Client: Which surface does my nanobody cover on its target, a zinc finger CGNR domain-containing protein from Actinomycetes?

Target: MTWPATERYFPTAVPGGLGLVQDILNTAPSCGVPGADLLEDVAAAQDWVSVALPTWAERTGRTAVRLTLTEEDLPKLRQLREQLRRALLSRCGTASGETARFTSCALQVSLHGDAALTTEPEGEGWRWLTSAVLCEALLAQTTGEWRRLKICRNERCATAFYDRSRNNSGVWHSTRGCGNAANLRASRRRRRAGAESEPTPGGQA

Starting nanobody: QVQLVESGGGLVQAEGSLRLSCLVSGDTSNFIFMGWYRQAPGKQREFVARIFSKGETDYADSVRGRFTISKDNSKKTLYLQMGSLQPEDTAVYYCRLFSRGSYWGQGTQVTVSS

In silico complex, binder last:
Amino acid sequence: MTWPATERYFPTAVPGGLGLVQDILNTAPSCGVPGADLLEDVAAAQDWVSVALPTWAERTGRTAVRLTLTEEDLPKLRQLREQLRRALLSRCGTASGETARFTSCALQVSLHGDAALTTEPEGEGWRWLTSAVLCEALLAQTTGEWRRLKICRNERCATAFYDRSRNNSGVWHSTRGCGNAANLRASRRRRRAGAESEPTPGGQA
Amino acid sequence: QVQLVESGGGLVQAEGSLRLSCLVSGDTSNFIFMGWYRQAPGKQREFVARIFSKGETDYADSVRGRFTISKDNSKKTLYLQMGSLQPEDTAVYYCRLFSRGSYWGQGTQVTVSS
Repeated sequence: MTWPATERYFPTAVPGGLGLVQDILNTAPSCGVPGADLLEDVAAAQDWVSVALPTWAERTGRTAVRLTLTEEDLPKLRQLREQLRRALLSRCGTASGETARFTSCALQVSLHGDAALTTEPEGEGWRWLTSAVLCEALLAQTTGEWRRLKICRNERCATAFYDRSRNNSGVWHSTRGCGNAANLRASRRRRRAGAESEPTPGGQA
Repeated sequence: QVQLVESGGGLVQAEGSLRLSCLVSGDTSNFIFMGWYRQAPGKQREFVARIFSKGETDYADSVRGRFTISKDNSKKTLYLQMGSLQPEDTAVYYCRLFSRGSYWGQGTQVTVSS
């Protein structure tokens, strides 16, 4: 099984159900690489969930779910995607954050005879998917994995990637590609800003 | 840019066979799957079959065992071999590519007479 929105851009080794959170973030187009917004068209969104949710079930051991999306679901899912994106950027200090409340989310919690606890998302359409995504983010937080899901610092990429570095220090989804491109642009901006900011009054070496 | 052009549709008697083709042009790197969808008059477009880049296939229950999806990478062509056709298979059939973009062909008419 495959994470379809993410793997159209790059291979990923995101663990377990956190892959669902990564995948909804990567339904967005990348600014520097042509890609459709999978949440702008209900047929594209339906194809996305028809692959992503079986993948999610396989990676988490959950029951497979058939989810039907309608046109009314798409704006809500785009809003969730933006809220998650802003939260990740805020965690890295590149955007201001604000608290979002998800009053339409619900999880059923079951206590089983062997004392195991499980959760299942409730609702239909966007409510069900929002509940599933936020549940996985919360579970990943308790295992310390949430902090490794990041937005690529390359402004023209901006994809969500899972940082596998030993010290959780990655800022690019690809250092060779995105890191080099962004550093070159920043260097060019500094040269232009220095040349235009003020005349040099006589120079010092 | 990606273009998809279907061919091979037509009129066929019940229990007959047709083979649809979809010629793909443009950049198909990093595609996740290619597929066939269909739309009968007055109905919503529905999934028929898909083939993933790694070769896995998936079929709608209504066509499983009767239809076979395949691809020829050297010809950049997706195929749908349709056997044991029934009047309920009458529809416009669309080729689809799911990749960085989401692309559809123009469609080809398949009509199955009883």

Consultant: It covers the target's N-terminal stretch around P4 and R8, the loop from V33 to L38, and a helix bearing A44, D47 and V51. Numbering runs sequentially along each chain, without an antibody scheme. Every structure and binding outcome here is a computed prediction, not a measurement.

Client: What does N30Y in the nanobody's CDR1 do?

Consultant: The modelled interface deteriorates sharply. N30 only grazes target R8 and Y9, and with tyrosine no reliable binding arrangement emerges. The ring may be hard to accommodate, though such light contacts explain little.

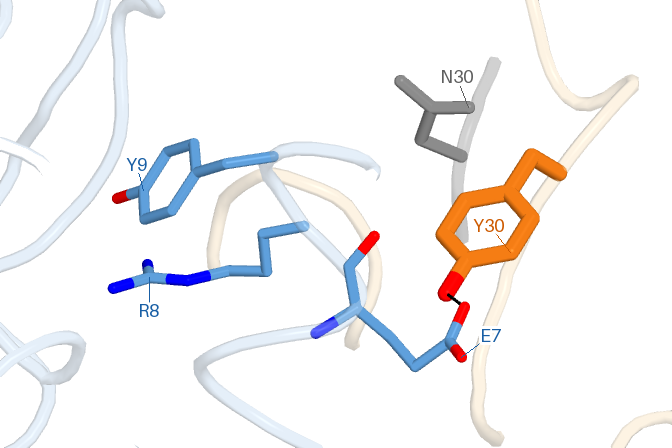
N30Y near target E7, R8 and Y9, with the old side chain gray, the new one orange and target residues blue. Each close-up shows one of several predicted models, with close polar atoms joined by dashes; the discussion ignores those that don't recur across predictions.

Client: And I32F, in the same loop?

Consultant: It is computed to be highly unfavorable. I32 nestles against target P4, E7 and R8, whereas the phenylalanine design cannot be placed with confidence. This spot probably suits a compact, branched side chain better than a broad ring.

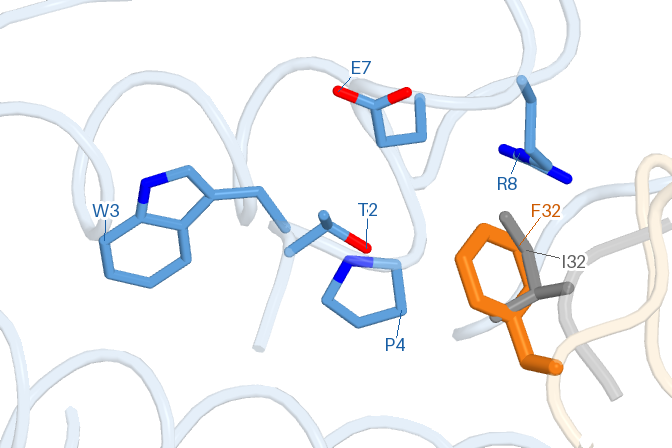
I32F beside target P4, E7 and R8.

Client: What about R96K with F98I, in CDR3?

Consultant: The modelled interface deteriorates badly. Lysine keeps the salt bridge to target D47 but loses arginine's packing there. F98 lies against target P4, L38 and D47, while isoleucine rests on R8 instead. Binder R100 also loses its hydrogen bond to the R8 backbone. Preserving charge and hydrophobicity is apparently insufficient, though either mutation could be responsible.

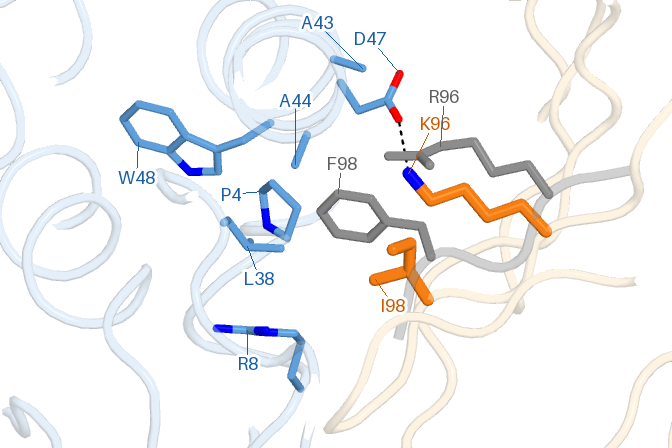
R96K and F98I among target P4, R8, L38 and D47.

Client: Suppose I combine N30S with F52G in CDR2?

Consultant: That pair is computed to be very unfavorable, leaving the complex uncertain. N30 has little contact to lose, but F52 covers target V51. Glycine removes that hydrophobic cover, a plausible cause that this pair cannot isolate.

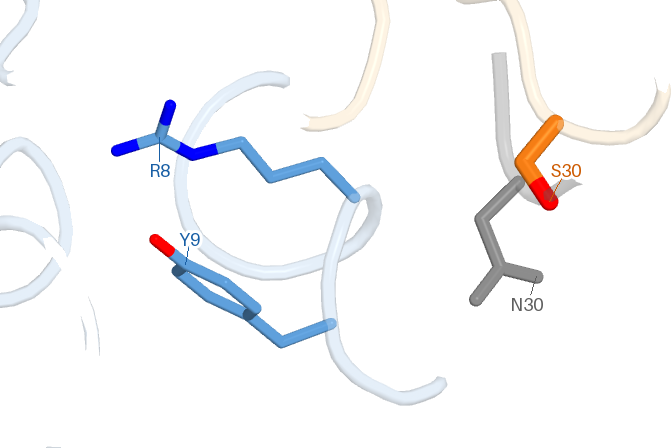
N30S near target R8 and Y9.

Client: How do F98M and G101F fare in CDR3?

Consultant: The modelled interface deteriorates severely, and no dependable placement remains. Flexible methionine replaces the ring against target P4, L38 and D47, while a large ring replaces a glycine skimming G35 and A36. Either lost packing or crowding could matter.

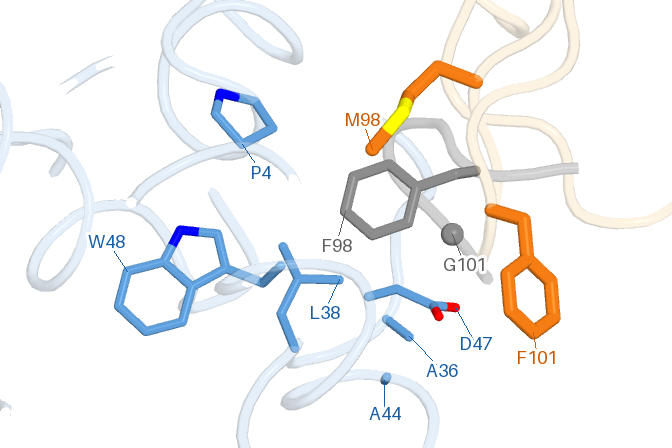
F98M and G101F with target P4, A36, L38 and D47.

Client: And F52E with G101A?

Consultant: Together they are computed to be unfavorable. Glutamate only brushes target M1, T2 and V51, losing phenylalanine's packing on V51, and alanine stays at the fringe of A36. Binder K54 gains contact with target T2, but R50 loses its hydrogen bond to target S50, R96 its packing on D47, and F98 its contact with P4. A charge may be a poor partner for valine, although alanine could contribute too.

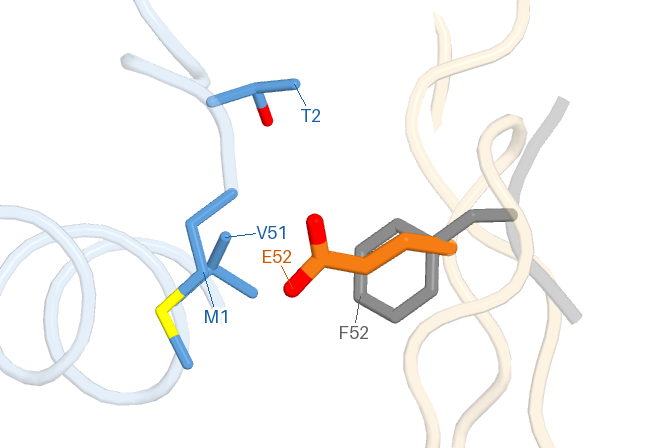
F52E beside target M1, T2 and V51.

Client: What happens with S99N in CDR3?

Consultant: The modelled interface deteriorates greatly. S99 scarcely reaches target R8, yet asparagine leaves no credible arrangement. The contacts do not explain this; the loop's own shape may depend on serine.

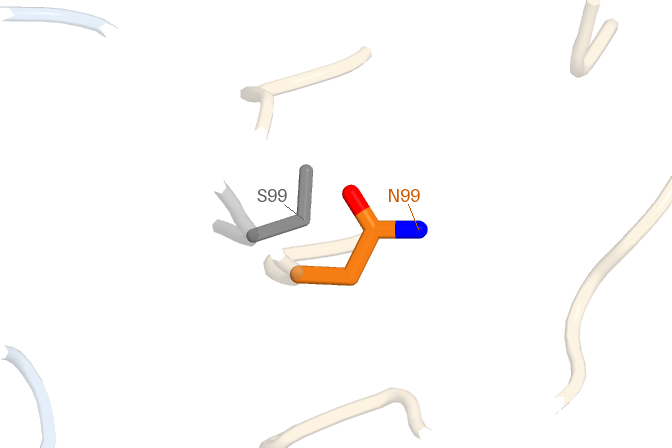
S99N, with no target residue close enough to draw.

Client: How about S102L, further along CDR3?

Consultant: The modelled interface improves. Serine hardly meets target A36 and A44, while leucine settles against both and L38. Covering this nonpolar patch seems to outweigh the loss of binder R96's packing on D47. This design becomes the baseline.

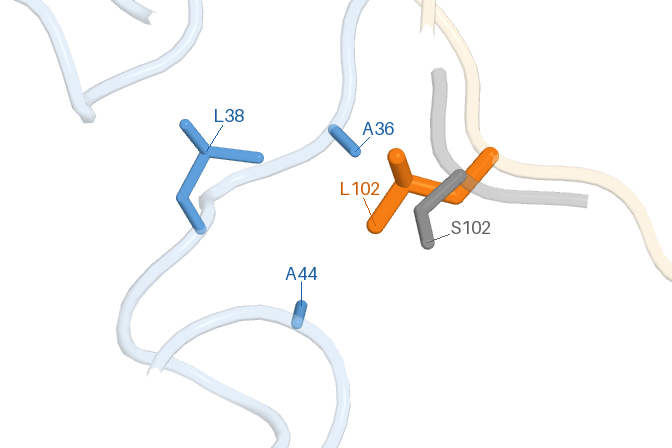
S102L beside target A36, L38 and A44.

Client: On that baseline, what does F98Y do?

Consultant: It is computed to be unfavorable. Tyrosine retains the contacts with target L38 and D47 but loses P4. The added hydroxyl may shift the ring within a largely nonpolar site, so F98 stays.

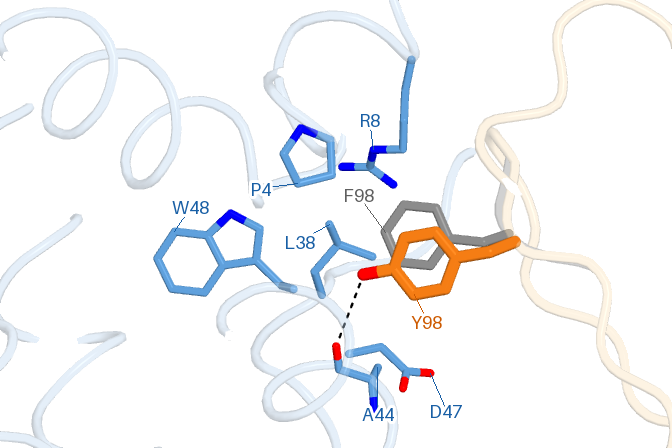
F98Y among target P4, L38 and D47.

Client: And F98W together with L102W?

Consultant: The modelled interface deteriorates drastically. F98 and L102 both lean on target L38, and with tryptophans there the nanobody has no convincing placement. The larger rings may compete for space, though neither can be blamed alone.

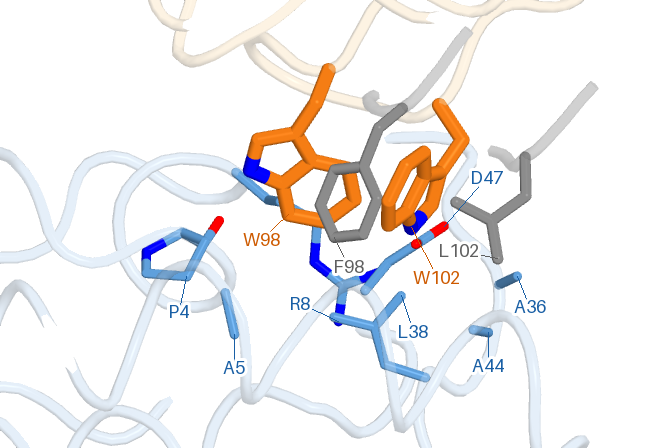
F98W and L102W around target P4, A36, L38, A44 and D47.

Client: What of R50K in CDR2, paired with F98S?

Consultant: This design is computed to be strongly unfavorable, with its binding geometry unresolved. In the baseline, R50 forms a salt bridge with target D47. Lysine keeps the charge but has less reach, while serine is too small to replace F98's packing on P4, L38 and D47. Both may contribute.

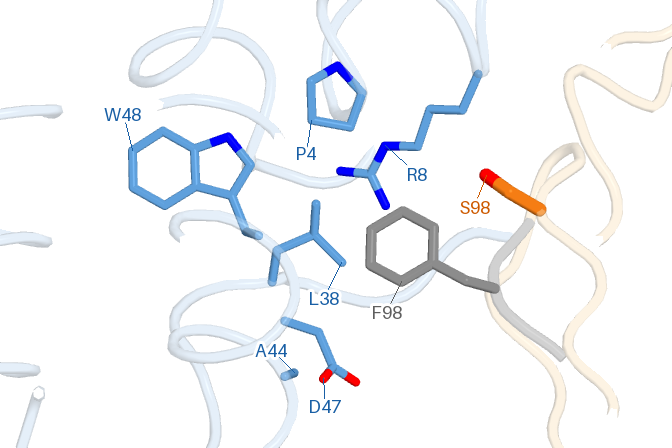
F98S with target P4, L38 and D47.

Client: What about N30L with G101D?

Consultant: With this pair, the modelled interface improves. Leucine rests on target F10, as asparagine does in the baseline, but offers the ring a nonpolar partner. Where glycine merely skims target A36, aspartate lies against G35 and hydrogen-bonds to the A36 backbone. Binder E56 also gains a hydrogen bond to the backbone of target M1. The credit cannot be divided, and both mutations join S102L in the baseline.

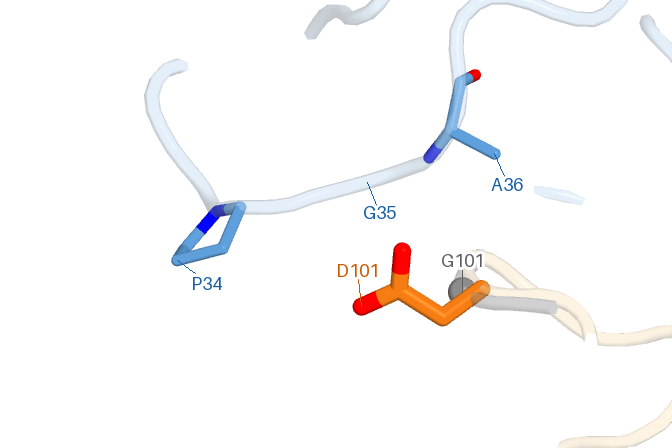
G101D beside target P34, G35 and A36.

Client: From there, how do R96V and D101L fare?

Consultant: They are computed to be highly unfavorable, and no trustworthy complex emerges. Valine cannot form R96's salt bridge with target D47, and leucine's side chain cannot replace D101's hydrogen bond to A36. Both sites plausibly need polar partners.

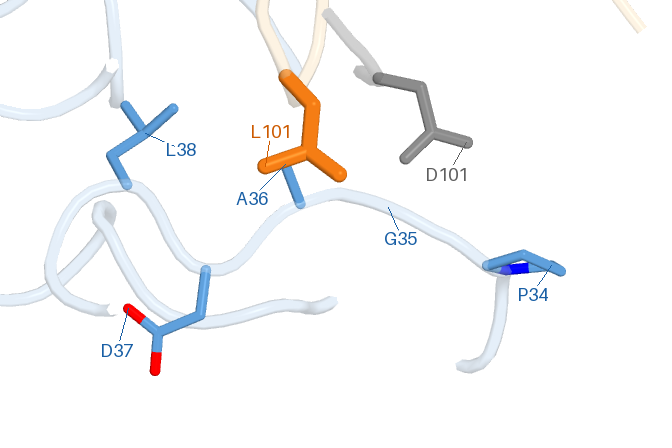
D101L laid onto the baseline's pose, near target G35, A36 and L38.

Client: And R50H with R100I?

Consultant: The modelled interface deteriorates steeply, leaving the nanobody's position in doubt. R50 now lies against target V51, which shorter histidine may not reach. R100 rests on target V33 and hydrogen-bonds with R8 and A36, partly through its own backbone. Isoleucine cannot supply the side-chain bond to R8's backbone, a possible but unisolated cause.

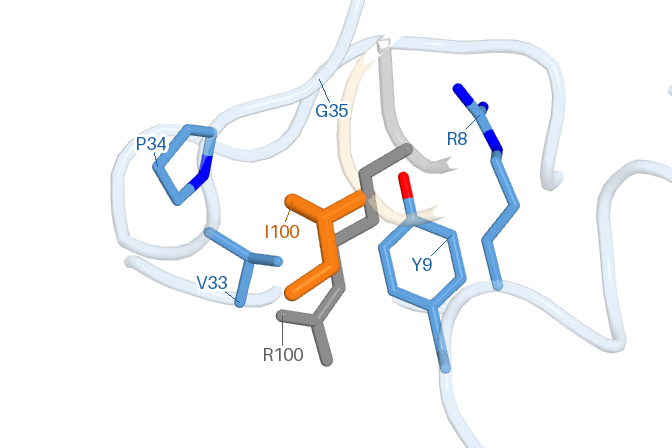
R100I near target R8, Y9 and V33.

Client: What does D101N with L102F do?

Consultant: The combination is computed to be very unfavorable and yields no reliable arrangement. Asparagine keeps aspartate's size but drops its charge, possibly weakening the bond to target A36. Phenylalanine may be too bulky where leucine meets L38 and A44.

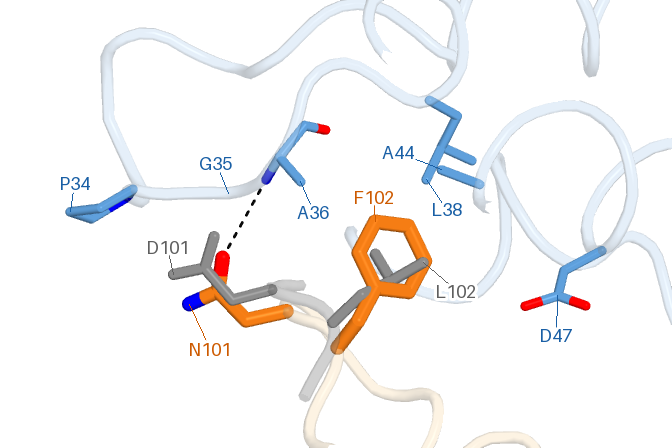
D101N and L102F beside target G35, A36, L38 and A44.

Client: And R96P with D101E?

Consultant: The modelled interface deteriorates heavily, with no well-defined complex. Proline removes the salt bridge to target D47 and may distort the base of CDR3. Glutamate lengthens the side chain that meets G35 and A36, but its own effect cannot be separated out.

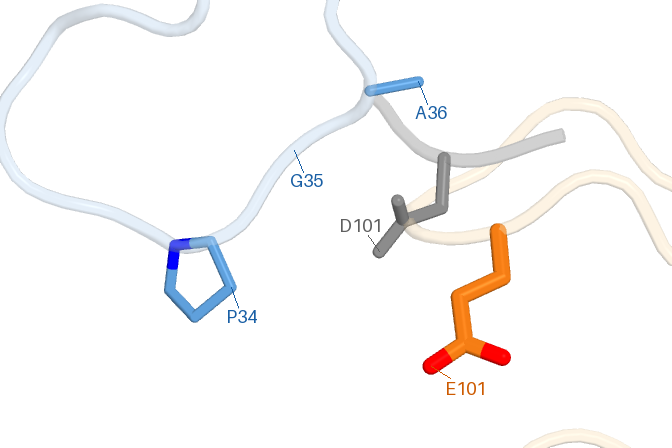
D101E laid onto the baseline's pose, near target P34, G35 and A36.

Client: Which design comes out best overall?

Consultant: The one carrying N30L, G101D and S102L. Its modelled interface improves greatly over the start and is confidently predicted.

Final nanobody: QVQLVESGGGLVQAEGSLRLSCLVSGDTSLFIFMGWYRQAPGKQREFVARIFSKGETDYADSVRGRFTISKDNSKKTLYLQMGSLQPEDTAVYYCRLFSRDLYWGQGTQVTVSS

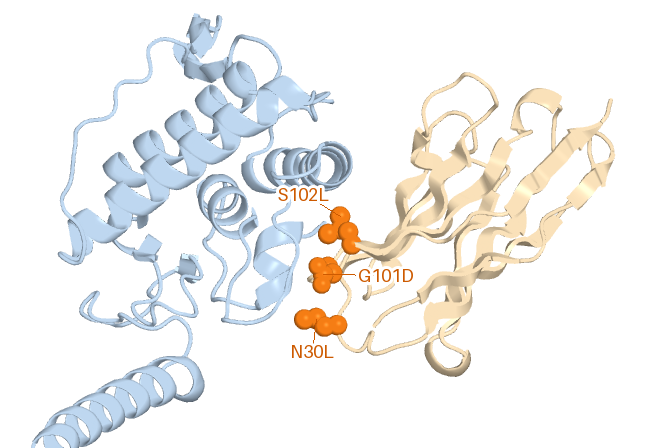
The final complex, with the target pale blue, the binder pale orange and side chains that differ from the start as orange spheres.

Client: So what does this target want from a binder?

Consultant: The predictions favor closely fitted hydrophobic side chains: binder I32 against target P4, E7 and R8, F98 against P4, L38 and D47, and L102 against L38 and A44. Binder F33 and F52 cover target V51, and L30 meets F10.

They also favor retaining the polar contacts: binder R96 and Y37 with target D47, R100 with R8 and A36, and D101 with the A36 backbone. The evidence for L30 and D101 is shared.

Avoid aromatic rings at binder positions 30 and 32, tyrosine at 98 and asparagine at 99. Paired mutations suggest, less firmly, avoiding other replacements for F98, bulky rings at 101 and 102, and removing the F52 ring or the arginines at 50, 96 and 100.